# Fitting a minibinder to pyridoxal kinase

A lysine projects from a surface loop of Lachnoclostridium pyridoxal kinase, our target, offering a positive charge beside a patch of leucine, proline and methionine. A 91-residue minibinder is modelled against this site. All structures and binding verdicts here are computed predictions, with no experiment behind them.

Target sequence: MTENLGQENMKKRQKRIAVINDLACYGRCALAVSIPIISAMGIECSPIPTVVLSTNGAFEGVVSRDMASFQDEAFNHFHTLDINFDGASSGFHNNIDQLQATENFFKSLRNADKQTFIFVDPIMGDHGKLYSVSTEEVCVGYQRLLSYADVATPNLTECCRLLELPYPKETPTQEELSLMLQKLHELGPKYIVITGLDYGDQIGNMVSDGKNTELIMTPRIGKERSGTGDVFMSVLAGSMVCGATFKEAVKKSVEFLSKALTVTQEYDIPSRNGVCFELCLKDL

Starting binder: MSEKVKEIVDKFFGMLMQGPLSEEEDEEIRELWLSLSEEEKKEVIEEIKEERRRRGKDPLKEQVENFFKNIAEGGDADRLAFLLYLGIKPE

That lysine is the target's Lys169, initially held by the binder's Asp26, Asp76 and Leu21 backbone. Binder helix 5 lies across the neighboring patch, around target Leu165, Pro166 and Met180. Below, residues numbered above 100 belong to the target and all others to the binder. Each mutant is made from, and compared with, the best design so far, which I call the working design.

## 1. Q18D+A81D

Gln18 in helix 1 grazes the target's Gly128 and Lys129, while Ala81 in helix 5 rests on Pro166. I'd call Q18D+A81D a loser for predicted binding.

The mutant cannot be placed reliably, so there are no new contacts to read. A carboxylate against proline may be costly to desolvate, but either replacement could be responsible.

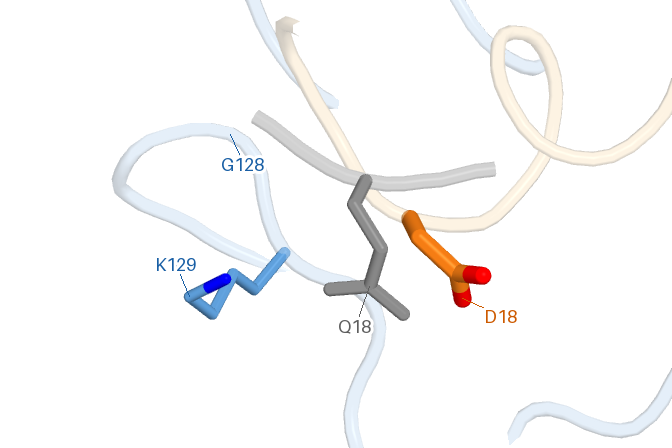
Q18D near target Gly128 and Lys129, with the old side chain gray, the new one orange and target residues blue. Only one of the repeated predictions is pictured each time, with dashes for its possible hydrogen bonds; the description keeps to bonds found in a majority of the models.

## 2. Y85D

Tyr85 in helix 5 lies against the target's Leu165 and Pro166. The Y85D mutant gives a loss in predicted affinity.

Again, no dependable binding geometry emerges. Aspartate probably makes a poor cover for these nonpolar residues, being both short and charged.

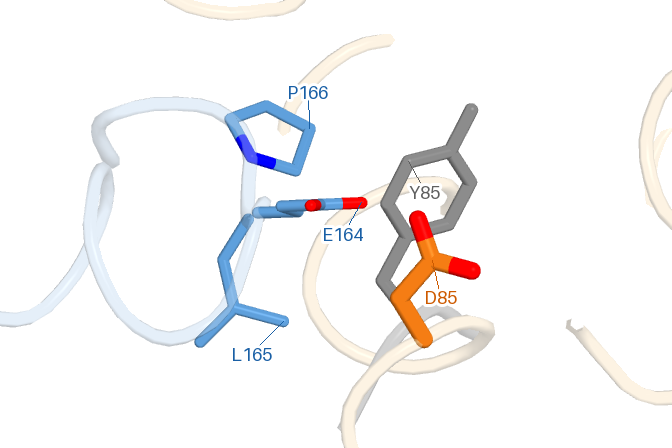
Y85D beside target Glu164, Leu165 and Pro166.

## 3. M17L+A81L+Y85L

Met17 in helix 1 has no lasting target contact, Ala81 touches Pro166, and Tyr85 covers Leu165 and Pro166. With M17L+A81L+Y85L applied, binding is expected to strengthen, and this becomes the working design.

Leu81 keeps Pro166, Leu85 keeps only Leu165, and Leu17 stays unengaged. Binder Ile88 also picks up Glu176. Leucines plausibly suit this oily patch better than the earlier aspartates, though I cannot divide the credit.

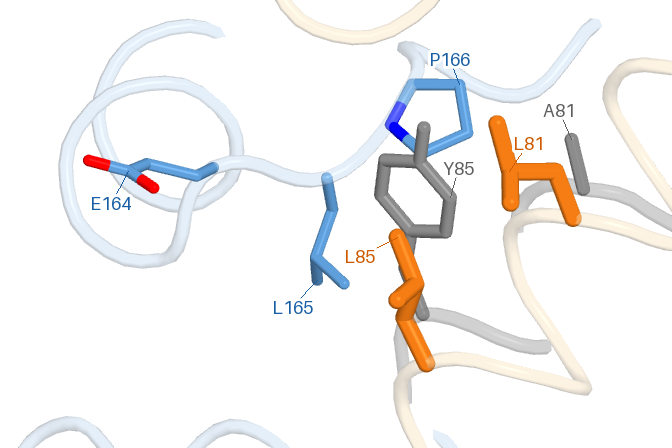
Y85L and A81L with target Glu164, Leu165 and Pro166.

## 4. L16F+D78T

Leu16 in helix 1 now touches Leu165, and Asp78 in helix 5 only brushes Pro166, Tyr167 and Lys169. With L16F+D78T, predicted binding goes up, and both replacements are carried forward.

Phe16 spreads across Glu164, Leu165 and Pro166, while Thr78 settles against Pro166. The broader ring, the uncharged neighbor for proline, or both may improve the fit.

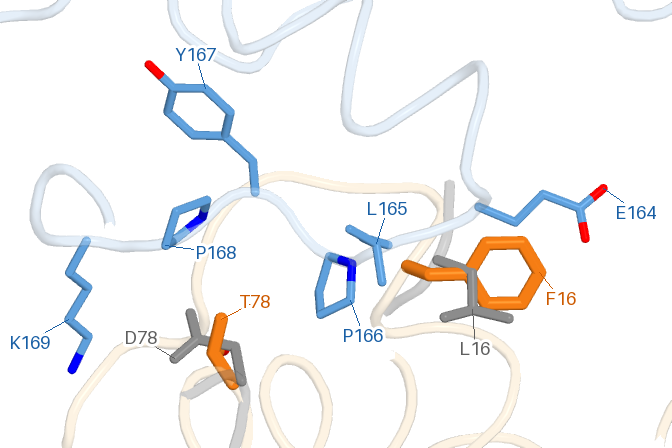
L16F and D78T along the target stretch from Glu164 to Lys169.

## 5. L32E+K49L+T78G

Leu32 in helix 2 and Lys49 in helix 3 make no sustained target contact, whereas Thr78 leans on Pro166. The call on L32E+K49L+T78G is worse predicted binding.

Gly78 hardly reaches Pro166, and Leu21 loses its backbone hydrogen bond to Lys169. Glycine removes a side chain and may loosen the helix. Glu32 and Leu49 remain uninvolved at the interface but could affect the fold.

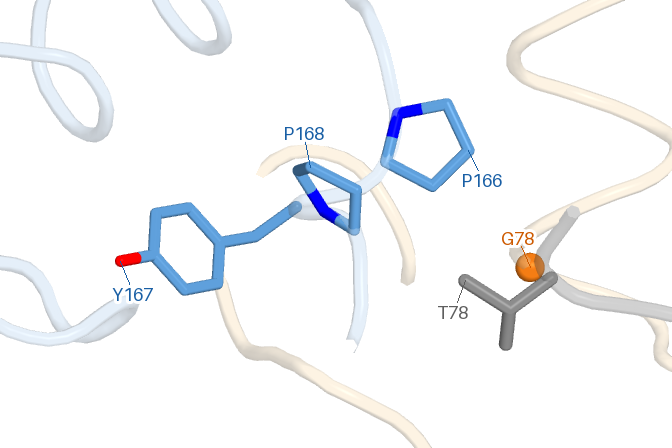
T78G beside target Pro166, Tyr167 and Pro168.

## 6. L21Q+T78F

Leu21, in a binder loop, hydrogen-bonds to Lys169 through its backbone, and Thr78 contacts Pro166. Judged against the working design, L21Q+T78F leaves predicted binding about the same and is not kept.

Gln21 rests against Lys169 without that bond, and Phe78 only skims Pro166. Leu17 gains Leu130 and Gly19 forms a backbone hydrogen bond with Gly128, but Pro20 leaves Lys169 and Phe82 leaves Met180. The gains and losses may simply cancel.

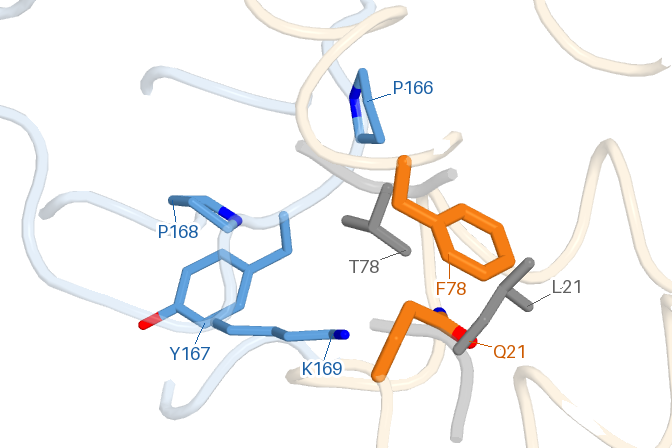
T78F and L21Q with target Pro166, Tyr167, Pro168 and Lys169.

## 7. F82T

Phe82 in helix 5 nestles among the target's Leu165, Pro166, Pro168, Pro172, Glu176 and Met180. I'd call F82T a heavy loser for predicted binding.

Thr82 retains only glancing contact with Leu165 and Pro166, and binder Phe16 loses its hold on both. This single replacement suggests that the ring fills a hollow threonine cannot, and helps seat helix 1 as well.

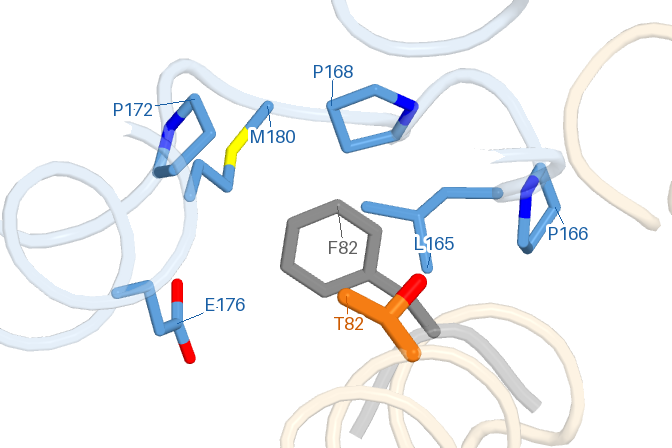
F82T among target Leu165, Pro166, Pro168, Pro172, Glu176 and Met180.

## 8. F16L+P20I+F82Y

Phe16 covers Glu164 through Pro166, loop residue Pro20 touches Tyr167 and Lys169, and Phe82 occupies its hollow. The F16L+P20I+F82Y mutant shows a large loss in predicted affinity.

Tyr82 hydrogen-bonds to Glu176 but gives up Pro172. Leu16 merely grazes Glu164, Ile20 keeps only Tyr167, and the Leu21 bond to Lys169 disappears. The hydroxyl may shift the ring, although the other replacements could equally explain the damage.

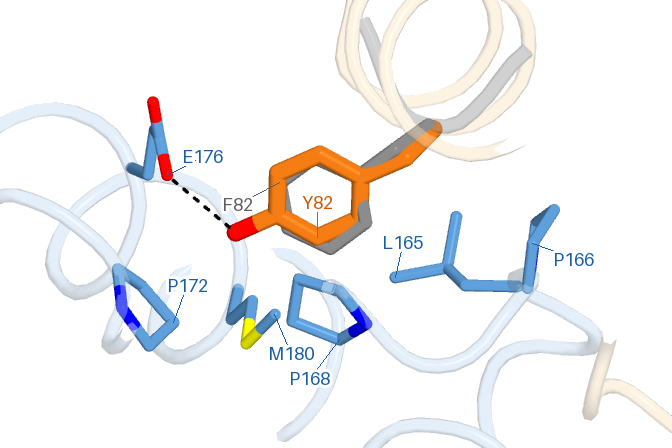
F82Y with target Leu165, Pro166, Pro168, Pro172, Glu176 and Met180.

## 9. R79M+L86W

In helix 5, Arg79 forms a salt bridge with Glu176, and Leu86 fits against Leu165, Glu176, Leu179, Met180 and Lys183. When R79M+L86W is applied, binding is expected to weaken sharply.

The modelled complex is too uncertain to inspect. Methionine cannot supply the salt bridge, and tryptophan may be too bulky for the leucine's space; either could matter.

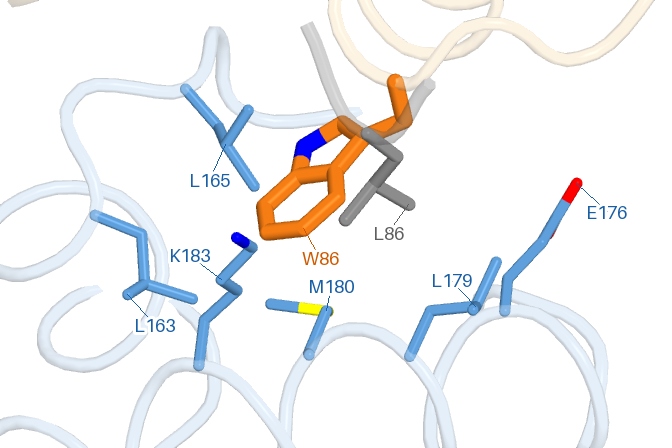
L86W among target Leu163, Leu165, Glu176, Leu179, Met180 and Lys183.

## 10. D76W

Asp76, in the loop before helix 5, pairs with the charge of target Lys169. With D76W, predicted binding goes down steeply.

The binder finds no convincing position on the target. I infer that this spot needs the carboxylate, cannot accommodate an indole, or both.

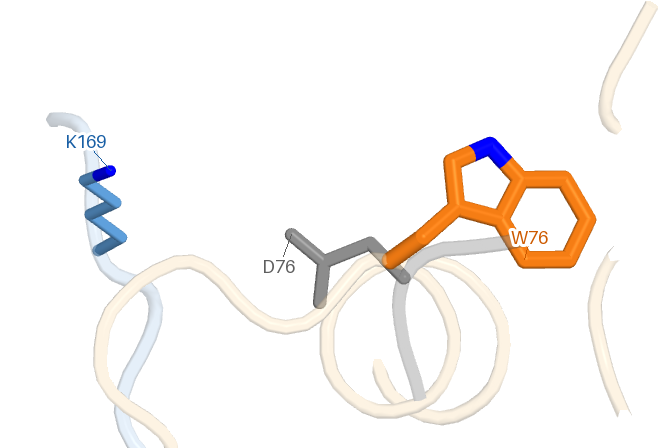
D76W beside target Lys169.

## 11. I71L

Ile71 sits in helix 4 without a persistent target contact. The call on I71L is better predicted binding, so it joins the working design.

Leu71 also stays off the target, but Asp76 now nestles against Lys169 in addition to pairing with its charge. Leucine's greater helix propensity might help position the following loop, though the contacts do not establish that.

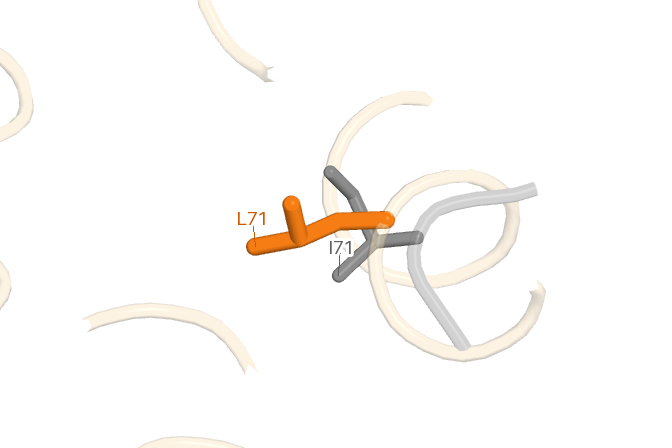
I71L, with no target residue close enough to draw.

## 12. L83F

Leu83 in helix 5 lies against the target's Glu176. Judged against the working design, L83F confers greatly diminished predicted binding.

Phe83 scarcely meets Glu176, while binder Leu17 gains contact with Arg161. A larger residue making less contact suggests that the ring fits poorly and alters how the binder sits.

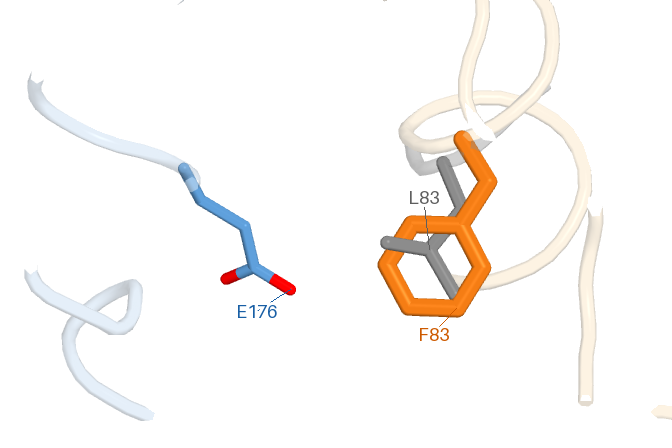
L83F next to target Glu176.

## 13. M15E+F16L

In helix 1, Met15 brushes Pro166 and Tyr167, and Phe16 covers Glu164 through Pro166. I'd call M15E+F16L neutral for predicted binding, and the working design stands.

Glu15 has no regular partner, and Leu16 only grazes Pro166. Both salt bridges to Lys169 vanish, while Gln18 gains a backbone hydrogen bond with Tyr167. That bond may compensate, but the contacts do not really explain why so much loss is tolerated.

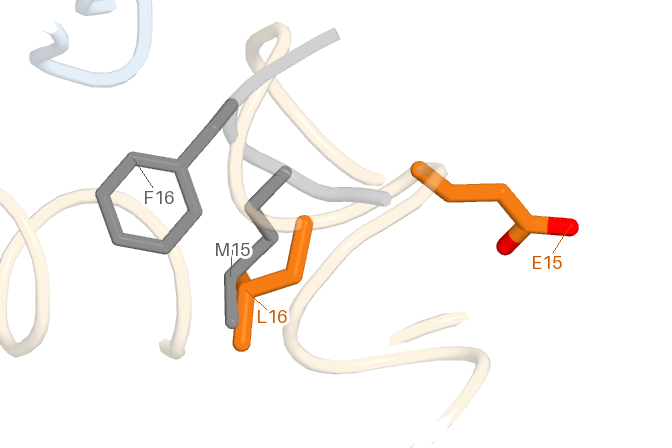
F16L and M15E, with the old binder laid onto the new pose and no target residue close enough to draw.

## 14. M15V+F16M+T78Y

Met15 lightly touches Pro166 and Tyr167, Phe16 spans Glu164 through Pro166, and Thr78 abuts Pro166. The M15V+F16M+T78Y mutant gives a loss in predicted affinity.

Val15 disengages and Met16 just reaches Glu164, although Tyr78 keeps Pro166 and Phe82 gains it. Lys169 loses both Leu21 and Asp76. A looser grip on the target loop may be responsible, though the previous mutant tolerated similar losses.

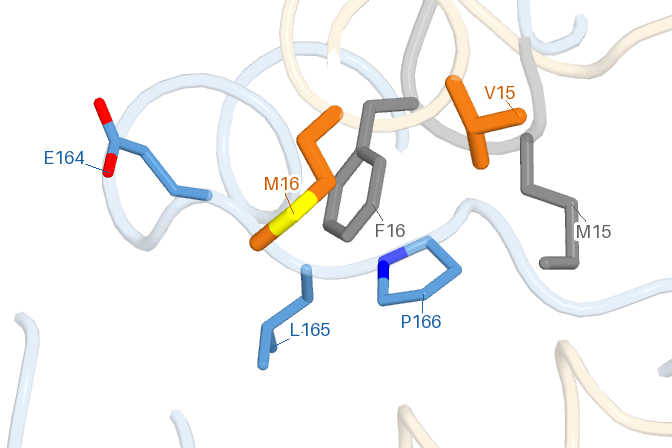
F16M and M15V near target Glu164, Leu165 and Pro166.

## 15. S22T+E73K

Loop residue Ser22 skims Lys169, and Glu73 in helix 4 has no stable target partner. When S22T+E73K is applied, binding is expected to strengthen, and both replacements are kept.

Neither position changes its contacts. Instead, binder Lys57 gains a salt bridge with Glu136, while also approaching the like charge of Arg161. The benefit may be indirect, through overall charge or loop shape, and neither replacement is isolated.

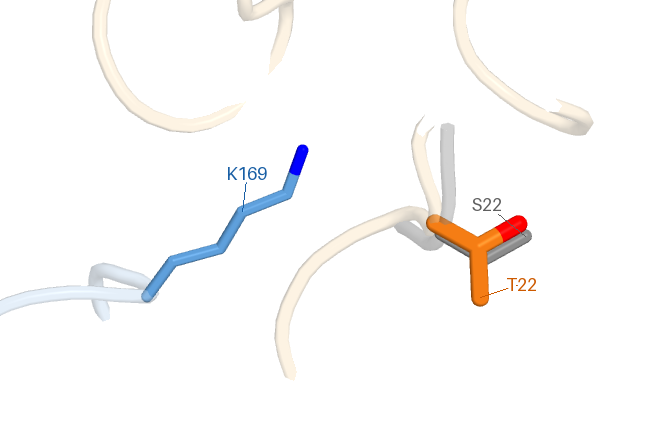
S22T beside target Lys169.

## 16. F16M+D26T+F82S

Phe16 covers Glu164 through Pro166, Asp26 in helix 2 pairs with Lys169, and Phe82 contacts Leu165, Pro168, Pro172, Glu176 and Met180. With F16M+D26T+F82S, predicted binding falls a long way.

No trustworthy arrangement of the complex emerges. The F82T result makes the missing ring at position 82 my main suspect, though the other replacements may contribute.

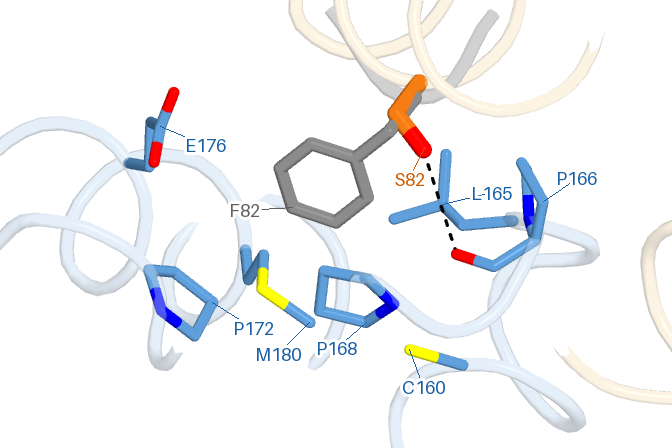
F82S among target Cys160, Leu165, Pro166, Pro168, Pro172, Glu176 and Met180.

## What this target wants

The best design is mutant 15, which carries L16F+M17L+S22T+I71L+E73K+D78T+A81L+Y85L. Its predicted binding is far better than that of the start, and its interface is confidently modelled.

Final binder: MSEKVKEIVDKFFGMFLQGPLTEEEDEEIRELWLSLSEEEKKEVIEEIKEERRRRGKDPLKEQVENFFKNLAKGGDATRLLFLLLLGIKPE

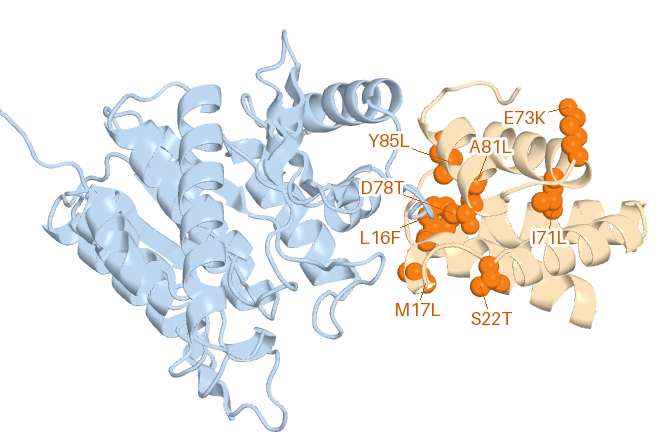
The final complex, with the target pale blue, the binder pale orange and side chains that differ from the start as orange spheres.

The predictions favor a closely fitted nonpolar face on binder helix 5. Phe82 is its center, Leu86 reaches the target's Leu179 and Met180, and Thr78, Leu81 and Leu85 cover Pro166 and Leu165. Phe16 extends that cover from helix 1, although leucine there is tolerated in one combination.

Around this core, they favor complementary charges: binder Asp26 and Asp76 for target Lys169, helped by the Leu21 backbone, with Arg79 for Glu176, Arg52 for Glu164 and Lys57 for Glu136. Of these, only Asp76 is probed alone. Leu71 shows that a conservative replacement away from the interface can also help.

The predictions disfavor a small polar residue at 82, aspartate at 85, phenylalanine at 83 and tryptophan at 76. They also weigh against aspartate at 81, glycine at 78, tyrosine at 82 and tryptophan at 86, though less certainly, since each appears only alongside other replacements.